Target, the PilZ domain of the uncharacterized *Aquifex aeolicus* protein aq_1211: EKRQHVRVQPDKPIPVYIKEKDTVGSILDISVGGIGVFLKEKVVEPEEVVTLEFELEGEEIKTKGECRYTIPYRAGYRAGFKFVDLSTRYENIIGRYVM

Starting design, a 94-residue minibinder: NEGIFEFLDLLEDIDDDEEEFSEDELNDLNNILKDEEVLEDLGKSLPDFSKKALRKVVKILEEVIKFAEKEYPGEKKAIATRKEIRDEALRLAQ

The predicted pose of the binder on its target:
């Protein structure tokens, strides 16, 4: 049973590529459970599952994320993604990064 | 409003199947969810939530309402507004 994930705001923007939308967003925060992403356009709708590609400290991560919300934020949108079927290897990479 | 994003952070950190919340979690959520601007923003945002997120909002609001009615019964307006938002989220989640 998982209760709470440590969530980190990167010091510098980390780009995240959304493969199905051919769009790059910016990671606002990250945990082992998911990421918050800034997007200039509302390219992802709630309930959509997309492929998220990003790099943490030289390690490439390519994993599915389900959009839980996409809400107006600054001059664009903040989309919340929950990882879907995150591999143990990627979970460990993210876990070391957020710890 | 920064408050809604604080709520969204907690929403994302709580497991989808979580049925019980600690007193610390309930206190944090109560403090966030008594701010009128936060409640207004949350209510306006409900159509932009997935059904899974809406069901989680319903569960959180039910627990926070119960907590506030027991521990902070004087917060009547916030409790009433939470109930309105809970009802709308439940309707949208169907």
């Amino acid at each position: 049973e998982k209760r709470q994930h440590v969530r980190v705001q990167p010091d510098k923007p980390i780009p995240v590529y959304i493969k199905e939308k051919d769009t790059v967003g910016s990671i606002l925060d990250i945990s082992v459970g998911g990421i918050g992403v800034f997007l200039k356009e509302k390219v992802v709708e709630p309930e959509e599952v997309v492929t998220l590609e990003f790099e943490l400290e030289g390690e490439e991560i390519k994993t599915k994320g389900e959009c839980r919300y996409t809400i107006p934020y600054r001059a664009g949108y903040r989309a919340g993604f929950k990882f879907v079927d995150l591999s143990t290897r990627y979970e460990n990479i993210i876990g070391r990064y957020v710890m | 409003n920064e408050g809604i994003f604080e709520f969204l952070d907690l929403l994302e950190d709580i497991d989808d199947d979580e049925e019980e919340f600690s007193e610390d979690e309930l206190n944090d959520l109560n403090n966030i969810l008594k701010d009128e601007e936060v409640l207004e923003d949350l209510g306006k945002s409900l159509p932009d939530f997935s059904k899974k997120a809406l069901r989680k909002v319903v569960k959180i609001l039910e627990e926070v309402i119960k907590f506030a009615e027991k521990e902070y019964p004087g917060e009547k307006k916030a409790i009433a507004t939470r109930k309105e938002i809970r009802d709308e989220a439940l309707r949208l989640a169907q």

The site lay across target strands bearing Arg68, Tyr69, Ile71 and Arg78, beside a basic N-terminal loop containing Arg3 and Arg7. The binder met it with helix 1, the following loop, and the segment leading into helix 4. All structures and binding effects described here were computed rather than measured. Each variant was compared with the template, the best design up to that point.

Asp48Gly weakened the modelled interaction, so the starting design remained the template. In the loop before helix 4, binder Asp48 had formed a salt bridge with target Lys42 and a backbone hydrogen bond with target Thr70. Glycine kept only the backbone bond, and the lost charge pair or a more flexible loop probably explained the cost.

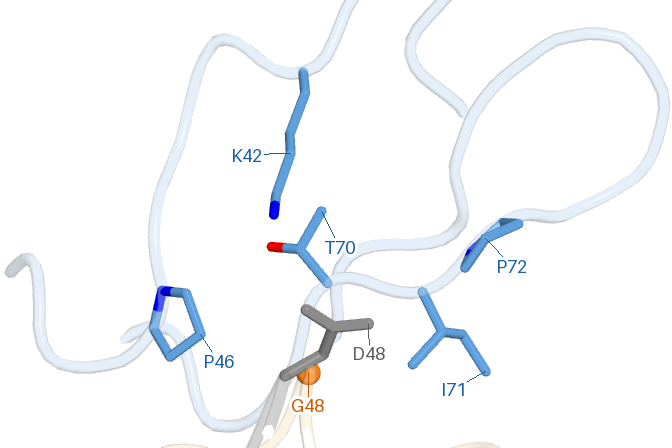
Asp48Gly, with the old residue in gray, the new one in orange and target residues, including Lys42 and Thr70, in blue. Throughout, dashed lines are the polar contacts of just the one model drawn; the text counts only contacts that most of the models share.

With Phe5Ile/Glu12Thr/Lys56Ile, the modelled interaction became much stronger, and this variant became the template. In helix 1, Thr12 replaced the glutamate's salt bridge to target Arg7 with a hydrogen bond and nestled against target Arg68, Tyr69, Gly80 and Phe81. Binder Ile5 stayed against target Arg78 but left Tyr73. In helix 4, Ile56 removed a positive charge near target Arg68. Closer packing and reduced repulsion may both have helped, although this variant could not separate them.

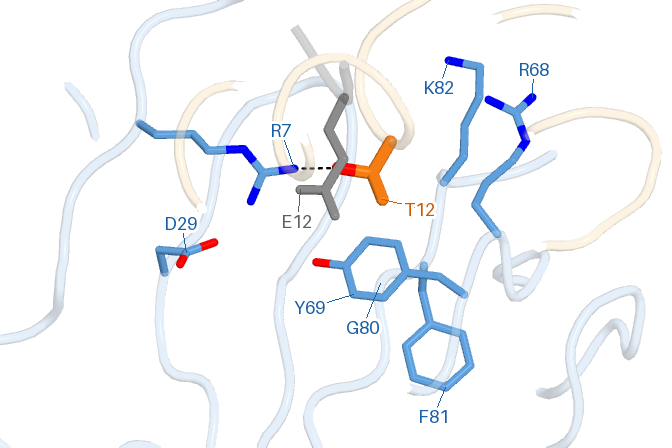
Glu12Thr among target Arg7, Arg68, Tyr69, Gly80 and Phe81.

The reversion Thr12Glu made the modelled interaction weaker and was dropped. Glutamate formed salt bridges with target Arg7 and Arg78, but it approached target Asp29 and no longer rested against Arg68. Threonine was therefore preferred in its own right, perhaps because a short side chain fitted this surface better than a long, charged one.

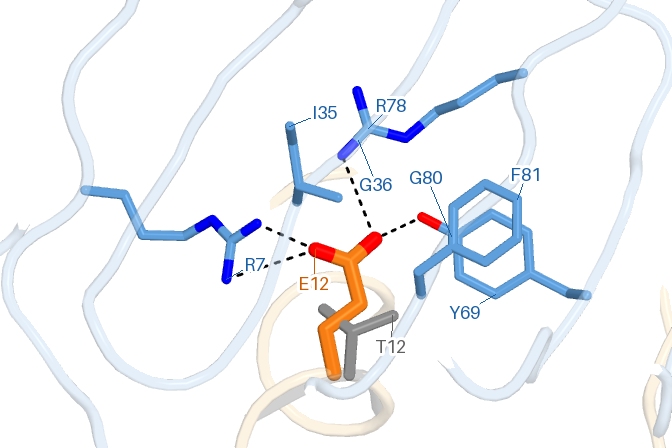
Thr12Glu with target Arg7, Tyr69, Arg78, Gly80 and Phe81.

Glu20Tyr left the modelled interaction essentially unchanged and was not kept. The backbone of this binder loop residue had hydrogen-bonded to target Arg3, whereas tyrosine found no lasting partner. That bond was apparently dispensable, or offset by small shifts along helix 1.

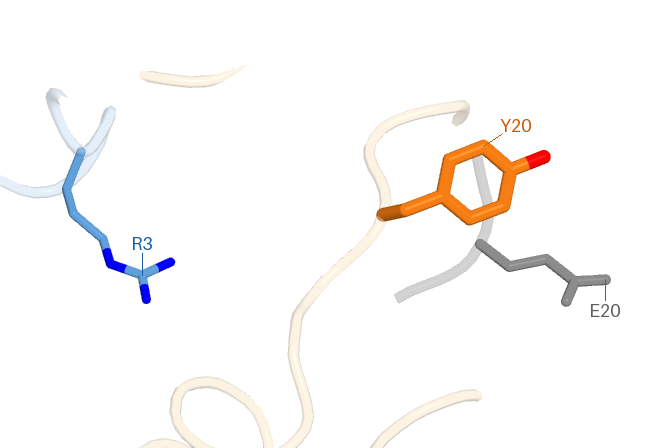
Glu20Tyr beside target Arg3.

Ile14Asp made little difference to the modelled interaction, and the template stood. Just beyond helix 1, aspartate gave up the isoleucine's packing against target Arg3 but retained the backbone hydrogen bond to target Arg68, suggesting that a hydrophobic side chain was not needed here.

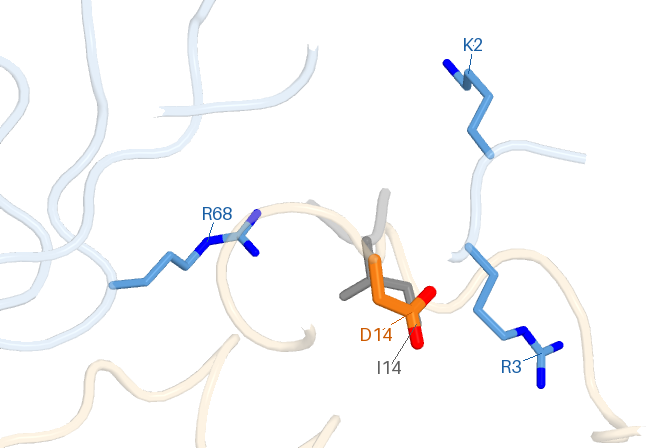
Ile14Asp with target Lys2, Arg3 and Arg68.

After Ile56Asn, the modelled interaction was slightly weaker, so isoleucine stayed. Either side chain only grazed target Arg68, but binder Thr12 lost its hydrogen bond to target Arg7 and its packing against Tyr69. The effect may have been indirect, since asparagine is less suited to a helix.

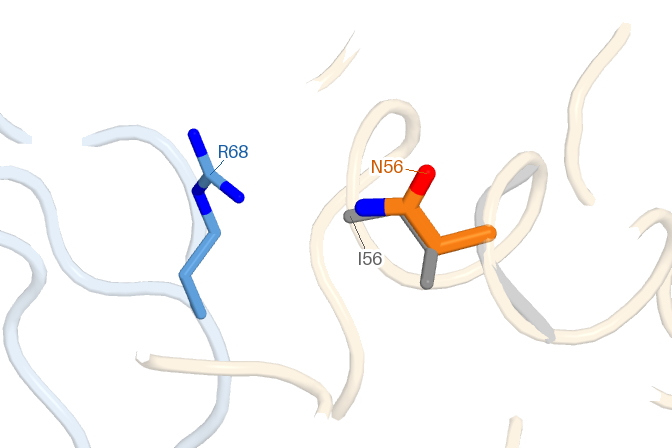
Ile56Asn near target Arg68.

Leu8Val/Thr12Asp/Glu20Asp gave a modelled interaction of about the same strength and was not carried forward. Binder Val8 touched target Ile71 and Arg78 as well as Tyr69, while binder residue 20 lost its bond to target Arg3. Like glutamate before it, Asp12 paired with target Arg7 and Arg78 while lying near Asp29. An acid was thus tolerable at this position, possibly because it was shorter or because the accompanying mutations compensated.

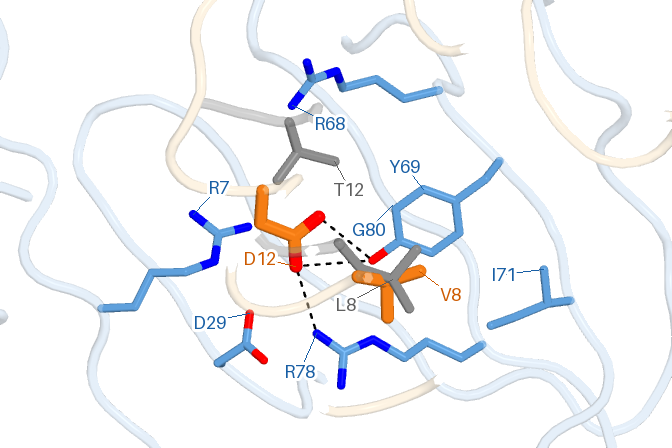
Thr12Asp and Leu8Val with target Arg7, Asp29, Tyr69, Ile71 and Arg78.

Glu36Pro/Val57Thr strengthened the modelled interaction, and both mutations entered the template. Neither position, in binder helices 3 and 4 respectively, made a persistent target contact before or after. The contacts did not explain the gain, although an effect on the binder's own fold was possible.

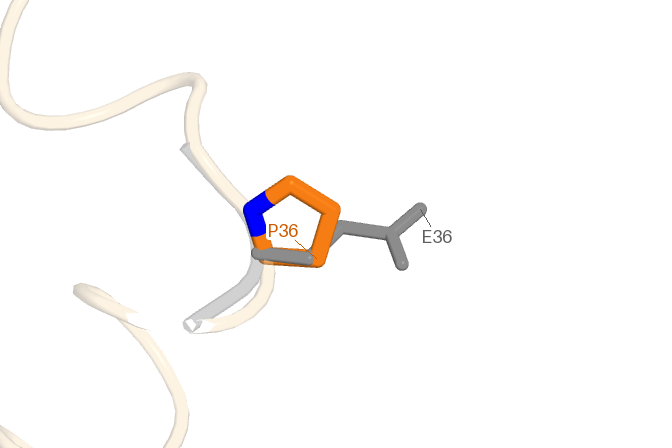
Glu36Pro, with no target residue close enough to be drawn.

For Leu8Tyr/Ile14Asp, the modelled interaction came out slightly weaker, and the pair was set aside. Binder Tyr8 reached target Ile71 in addition to Tyr69, and Asp14 gained a salt bridge with target Arg3. Because Ile14Asp alone had been neutral in the previous template, the bulky ring at position 8 was the likelier cause.

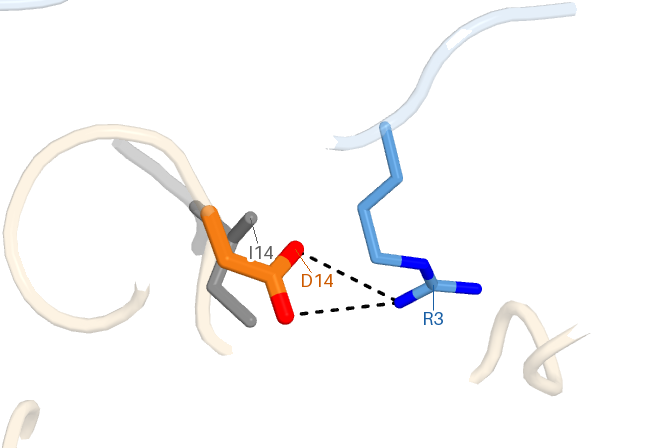
Ile14Asp next to target Arg3.

Ile5Tyr/Ile14Asp greatly weakened the modelled interaction and was discarded. The binder adopted a different pose, in which residue 5 no longer met target Arg78 and residue 14 had left target Arg3 and Arg68. Earlier tolerance of Asp14 pointed toward Tyr5 or the combination. Ring size alone was an incomplete explanation, since the starting design had accommodated phenylalanine there.

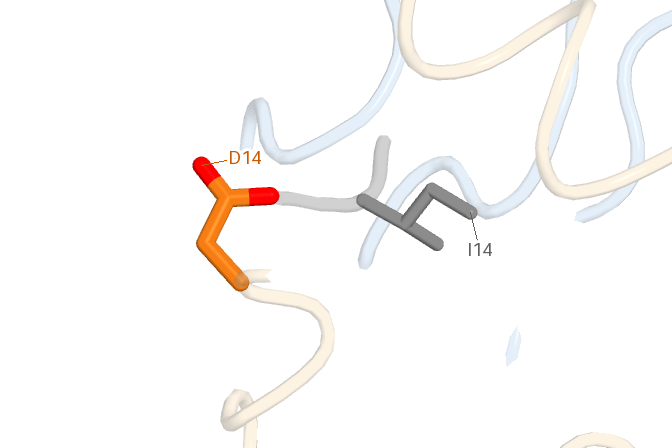
Ile14Asp, with the old binder laid onto the new pose and no target residue near enough to draw.

With Ile14Glu, the modelled interaction held steady, and the template was retained. Glutamate preserved the packing against target Arg3 and the backbone bond to Arg68, and added a salt bridge to Arg3. A charge pair between loops may gain little over the same charges in water.

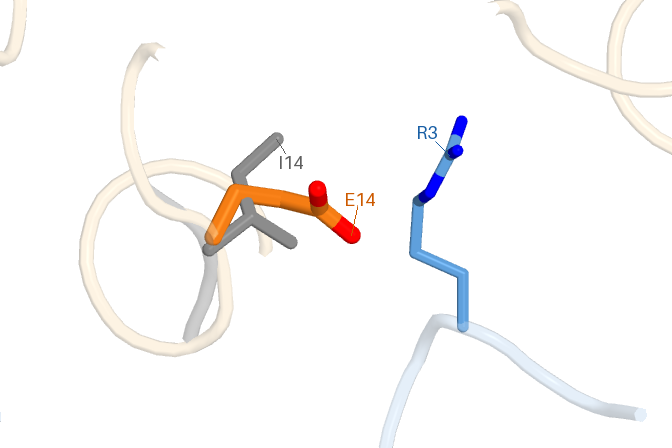
Ile14Glu beside target Arg3.

Val58Ala had no appreciable effect on the modelled interaction and was not adopted. This helix 4 position had no consistent contact with the target as either valine or alanine, in keeping with the neutral result.

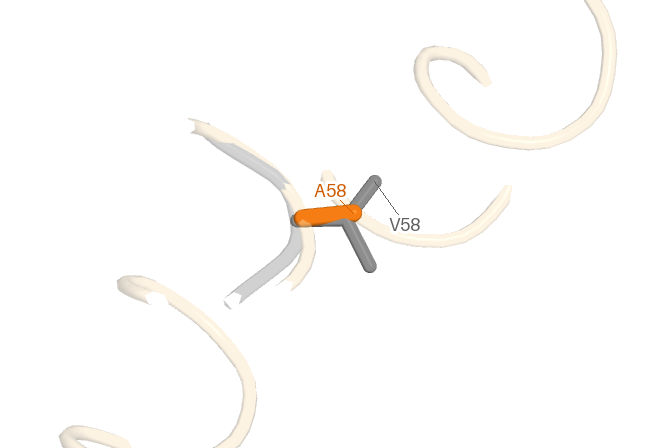
Val58Ala, with no target residue within drawing range.

Glu19Leu/Phe49Leu produced about the same modelled interaction as the template, which stayed in place. Binder Leu19 lay against target Arg3 instead of bonding to it through the backbone. Binder Leu49 covered target Tyr69 as phenylalanine had, suggesting that this contact did not require an aromatic ring.

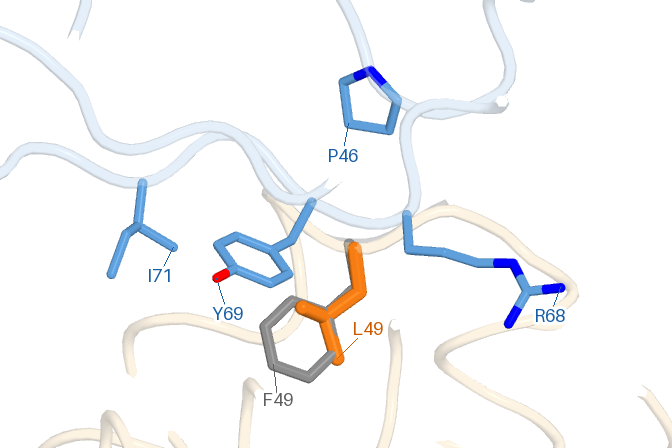
Phe49Leu with target Pro46, Arg68, Tyr69 and Ile71.

Leu8Val/Lys51His neither strengthened nor weakened the modelled interaction noticeably and was not kept. Valine maintained the contact with target Tyr69. At the start of helix 4, His51 kept the backbone bond to target Glu47 and exchanged the lysine's packing for further hydrogen bonding. Both replacements appeared to fill the original roles.

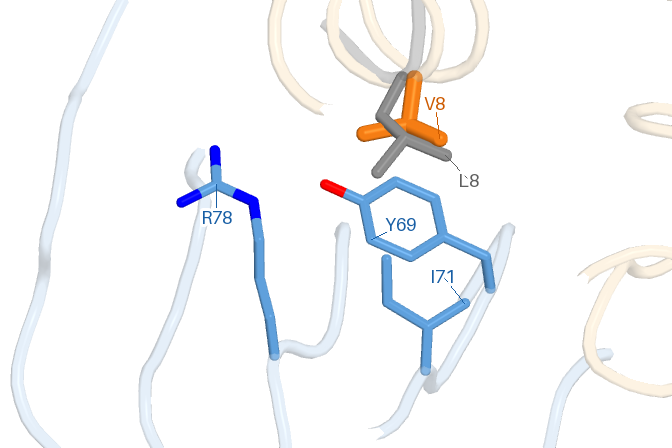
Leu8Val facing target Tyr69, Ile71 and Arg78.

Ala53His made the modelled interaction much weaker, and alanine was retained. In helix 4, its methyl group had sat against target Arg68. Histidine added hydrogen bonds to that arginine, but binder Asp9 lost its salt bridge to target Arg7, and binder Thr12 came away from target Gly80 and Phe81. The larger side chain probably acted as a wedge that disturbed the seating of helix 1.

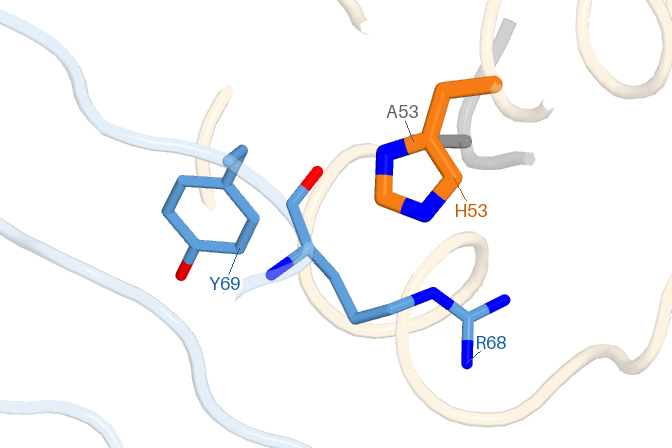
Ala53His with target Arg68 and Tyr69.

With Glu19Val, the modelled interaction grew stronger, and the mutation joined the template. Valine itself made no sustained target contact. The backbone bond to target Arg3 passed from binder residue 19 to Glu18, and binder Leu11 gained packing against target Tyr69. A loop adjustment may have been responsible. Charge removal alone was a less convincing reason, since the variant containing Leu19 had shown no gain.

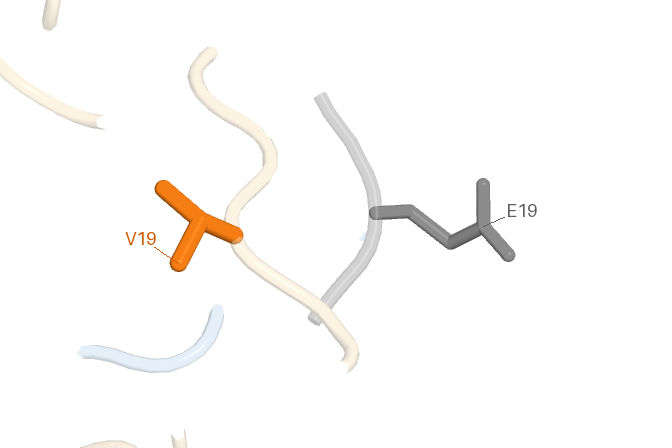
Glu19Val, with the old binder superimposed on the new pose and no target residue close enough to show.

Glu18Tyr left the modelled interaction much as it was and was not taken forward. Tyrosine preserved this loop position's hydrogen bond to target Arg3, as might be expected of a bond made through the backbone.

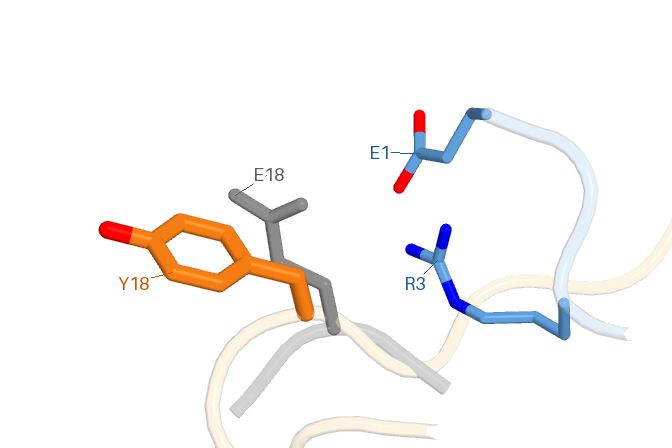
Glu18Tyr near target Glu1 and Arg3.

Phe49Trp/Ser50Ala sharply weakened the modelled interaction and was rejected. The binder could no longer be placed reliably on the target. In the template, Phe49 had rested on target Tyr69, while Ser50 fitted among target Pro46, Glu47 and Arg68 and hydrogen-bonded to the Arg68 backbone. Loss of the serine hydroxyl, crowding by tryptophan, or both could have disrupted this patch.

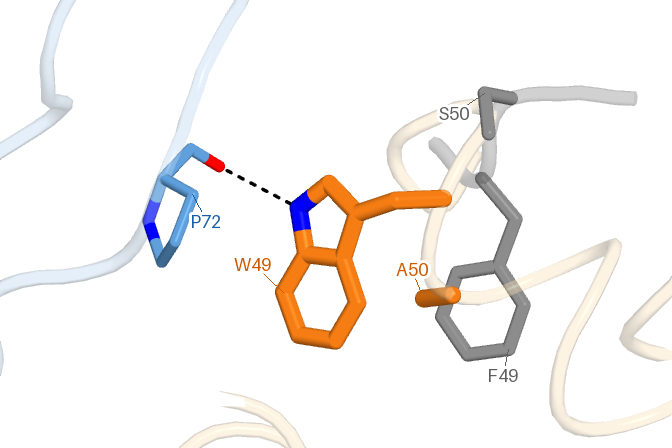
Ser50Ala and Phe49Trp with target Pro72, the old binder laid onto the new pose.

Asp9Asn/Ile14Asp/Ser45Ala gave a far weaker modelled interaction, leaving the template unchanged. No dependable binding geometry emerged. Binder Asp9 had formed salt bridges with target Arg7 and Arg78, which neutral asparagine could not reproduce. Binder Ser45, in helix 3, had only brushed target Ile71, and Ile14Asp alone had been neutral. Asp9Asn was therefore the leading suspect, although it was never tested separately.

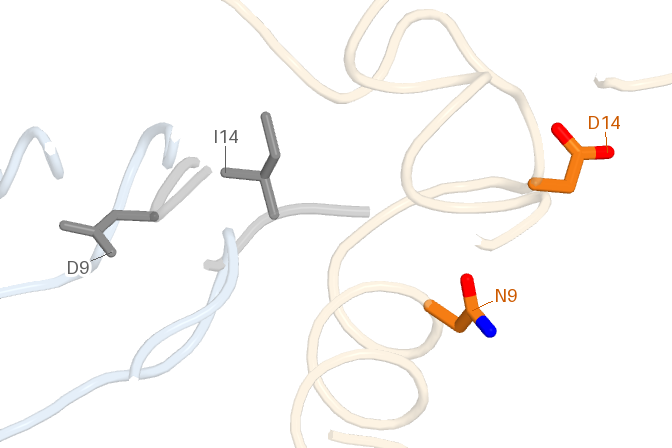
Asp9Asn and Ile14Asp, with the old binder overlaid on the new pose and no target residue near enough to draw.

The best design overall carried Phe5Ile/Glu12Thr/Glu19Val/Glu36Pro/Lys56Ile/Val57Thr. Its modelled interaction was much stronger than that of the starting design, and its interface was predicted with confidence.

Final sequence: NEGIIEFLDLLTDIDDDEVEFSEDELNDLNNILKDPEVLEDLGKSLPDFSKKALRITVKILEEVIKFAEKEYPGEKKAIATRKEIRDEALRLAQ

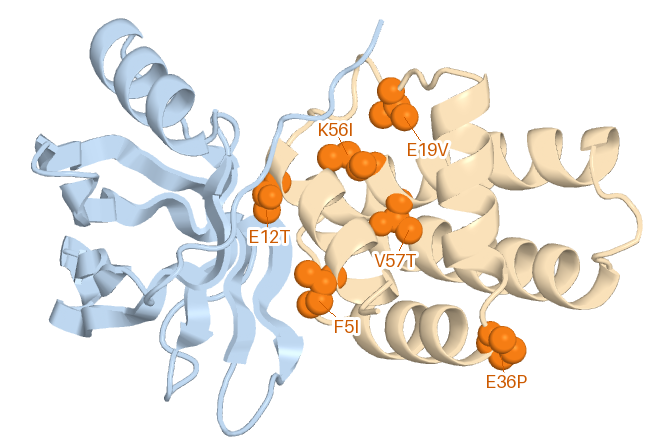
The final complex, with the target in pale blue, the binder in pale orange and side chains that differ from the start as orange spheres.

Taken together, the predictions favored a binder that held the target's Arg68–Ile71 strand with two segments. In helix 1, they favored compact threonine at position 12 against target Tyr69, Gly80 and Phe81. Less directly, they supported an acid at position 9 between target Arg7 and Arg78, and aliphatic side chains at positions 5 and 8. Around the start of helix 4, they favored aspartate at 48 for target Lys42 and a small residue at 53 against target Arg68. The combined mutations also supported phenylalanine or leucine at 49 and serine at 50, while isoleucine was slightly preferred to asparagine at 56.

Binder Val19 and the Pro36/Thr57 pair improved predicted binding without direct contacts, whereas loop positions 14, 18 and 20 tolerated single substitutions. The predictions disfavored glutamate at 12, glycine at 48 and histidine at 53, along with the combinations that put tyrosine at 5, neutralized Asp9 or replaced Phe49 and Ser50 together. Despite the basic site, extra salt bridges did not reliably strengthen predicted binding, and a close fit appeared to matter more.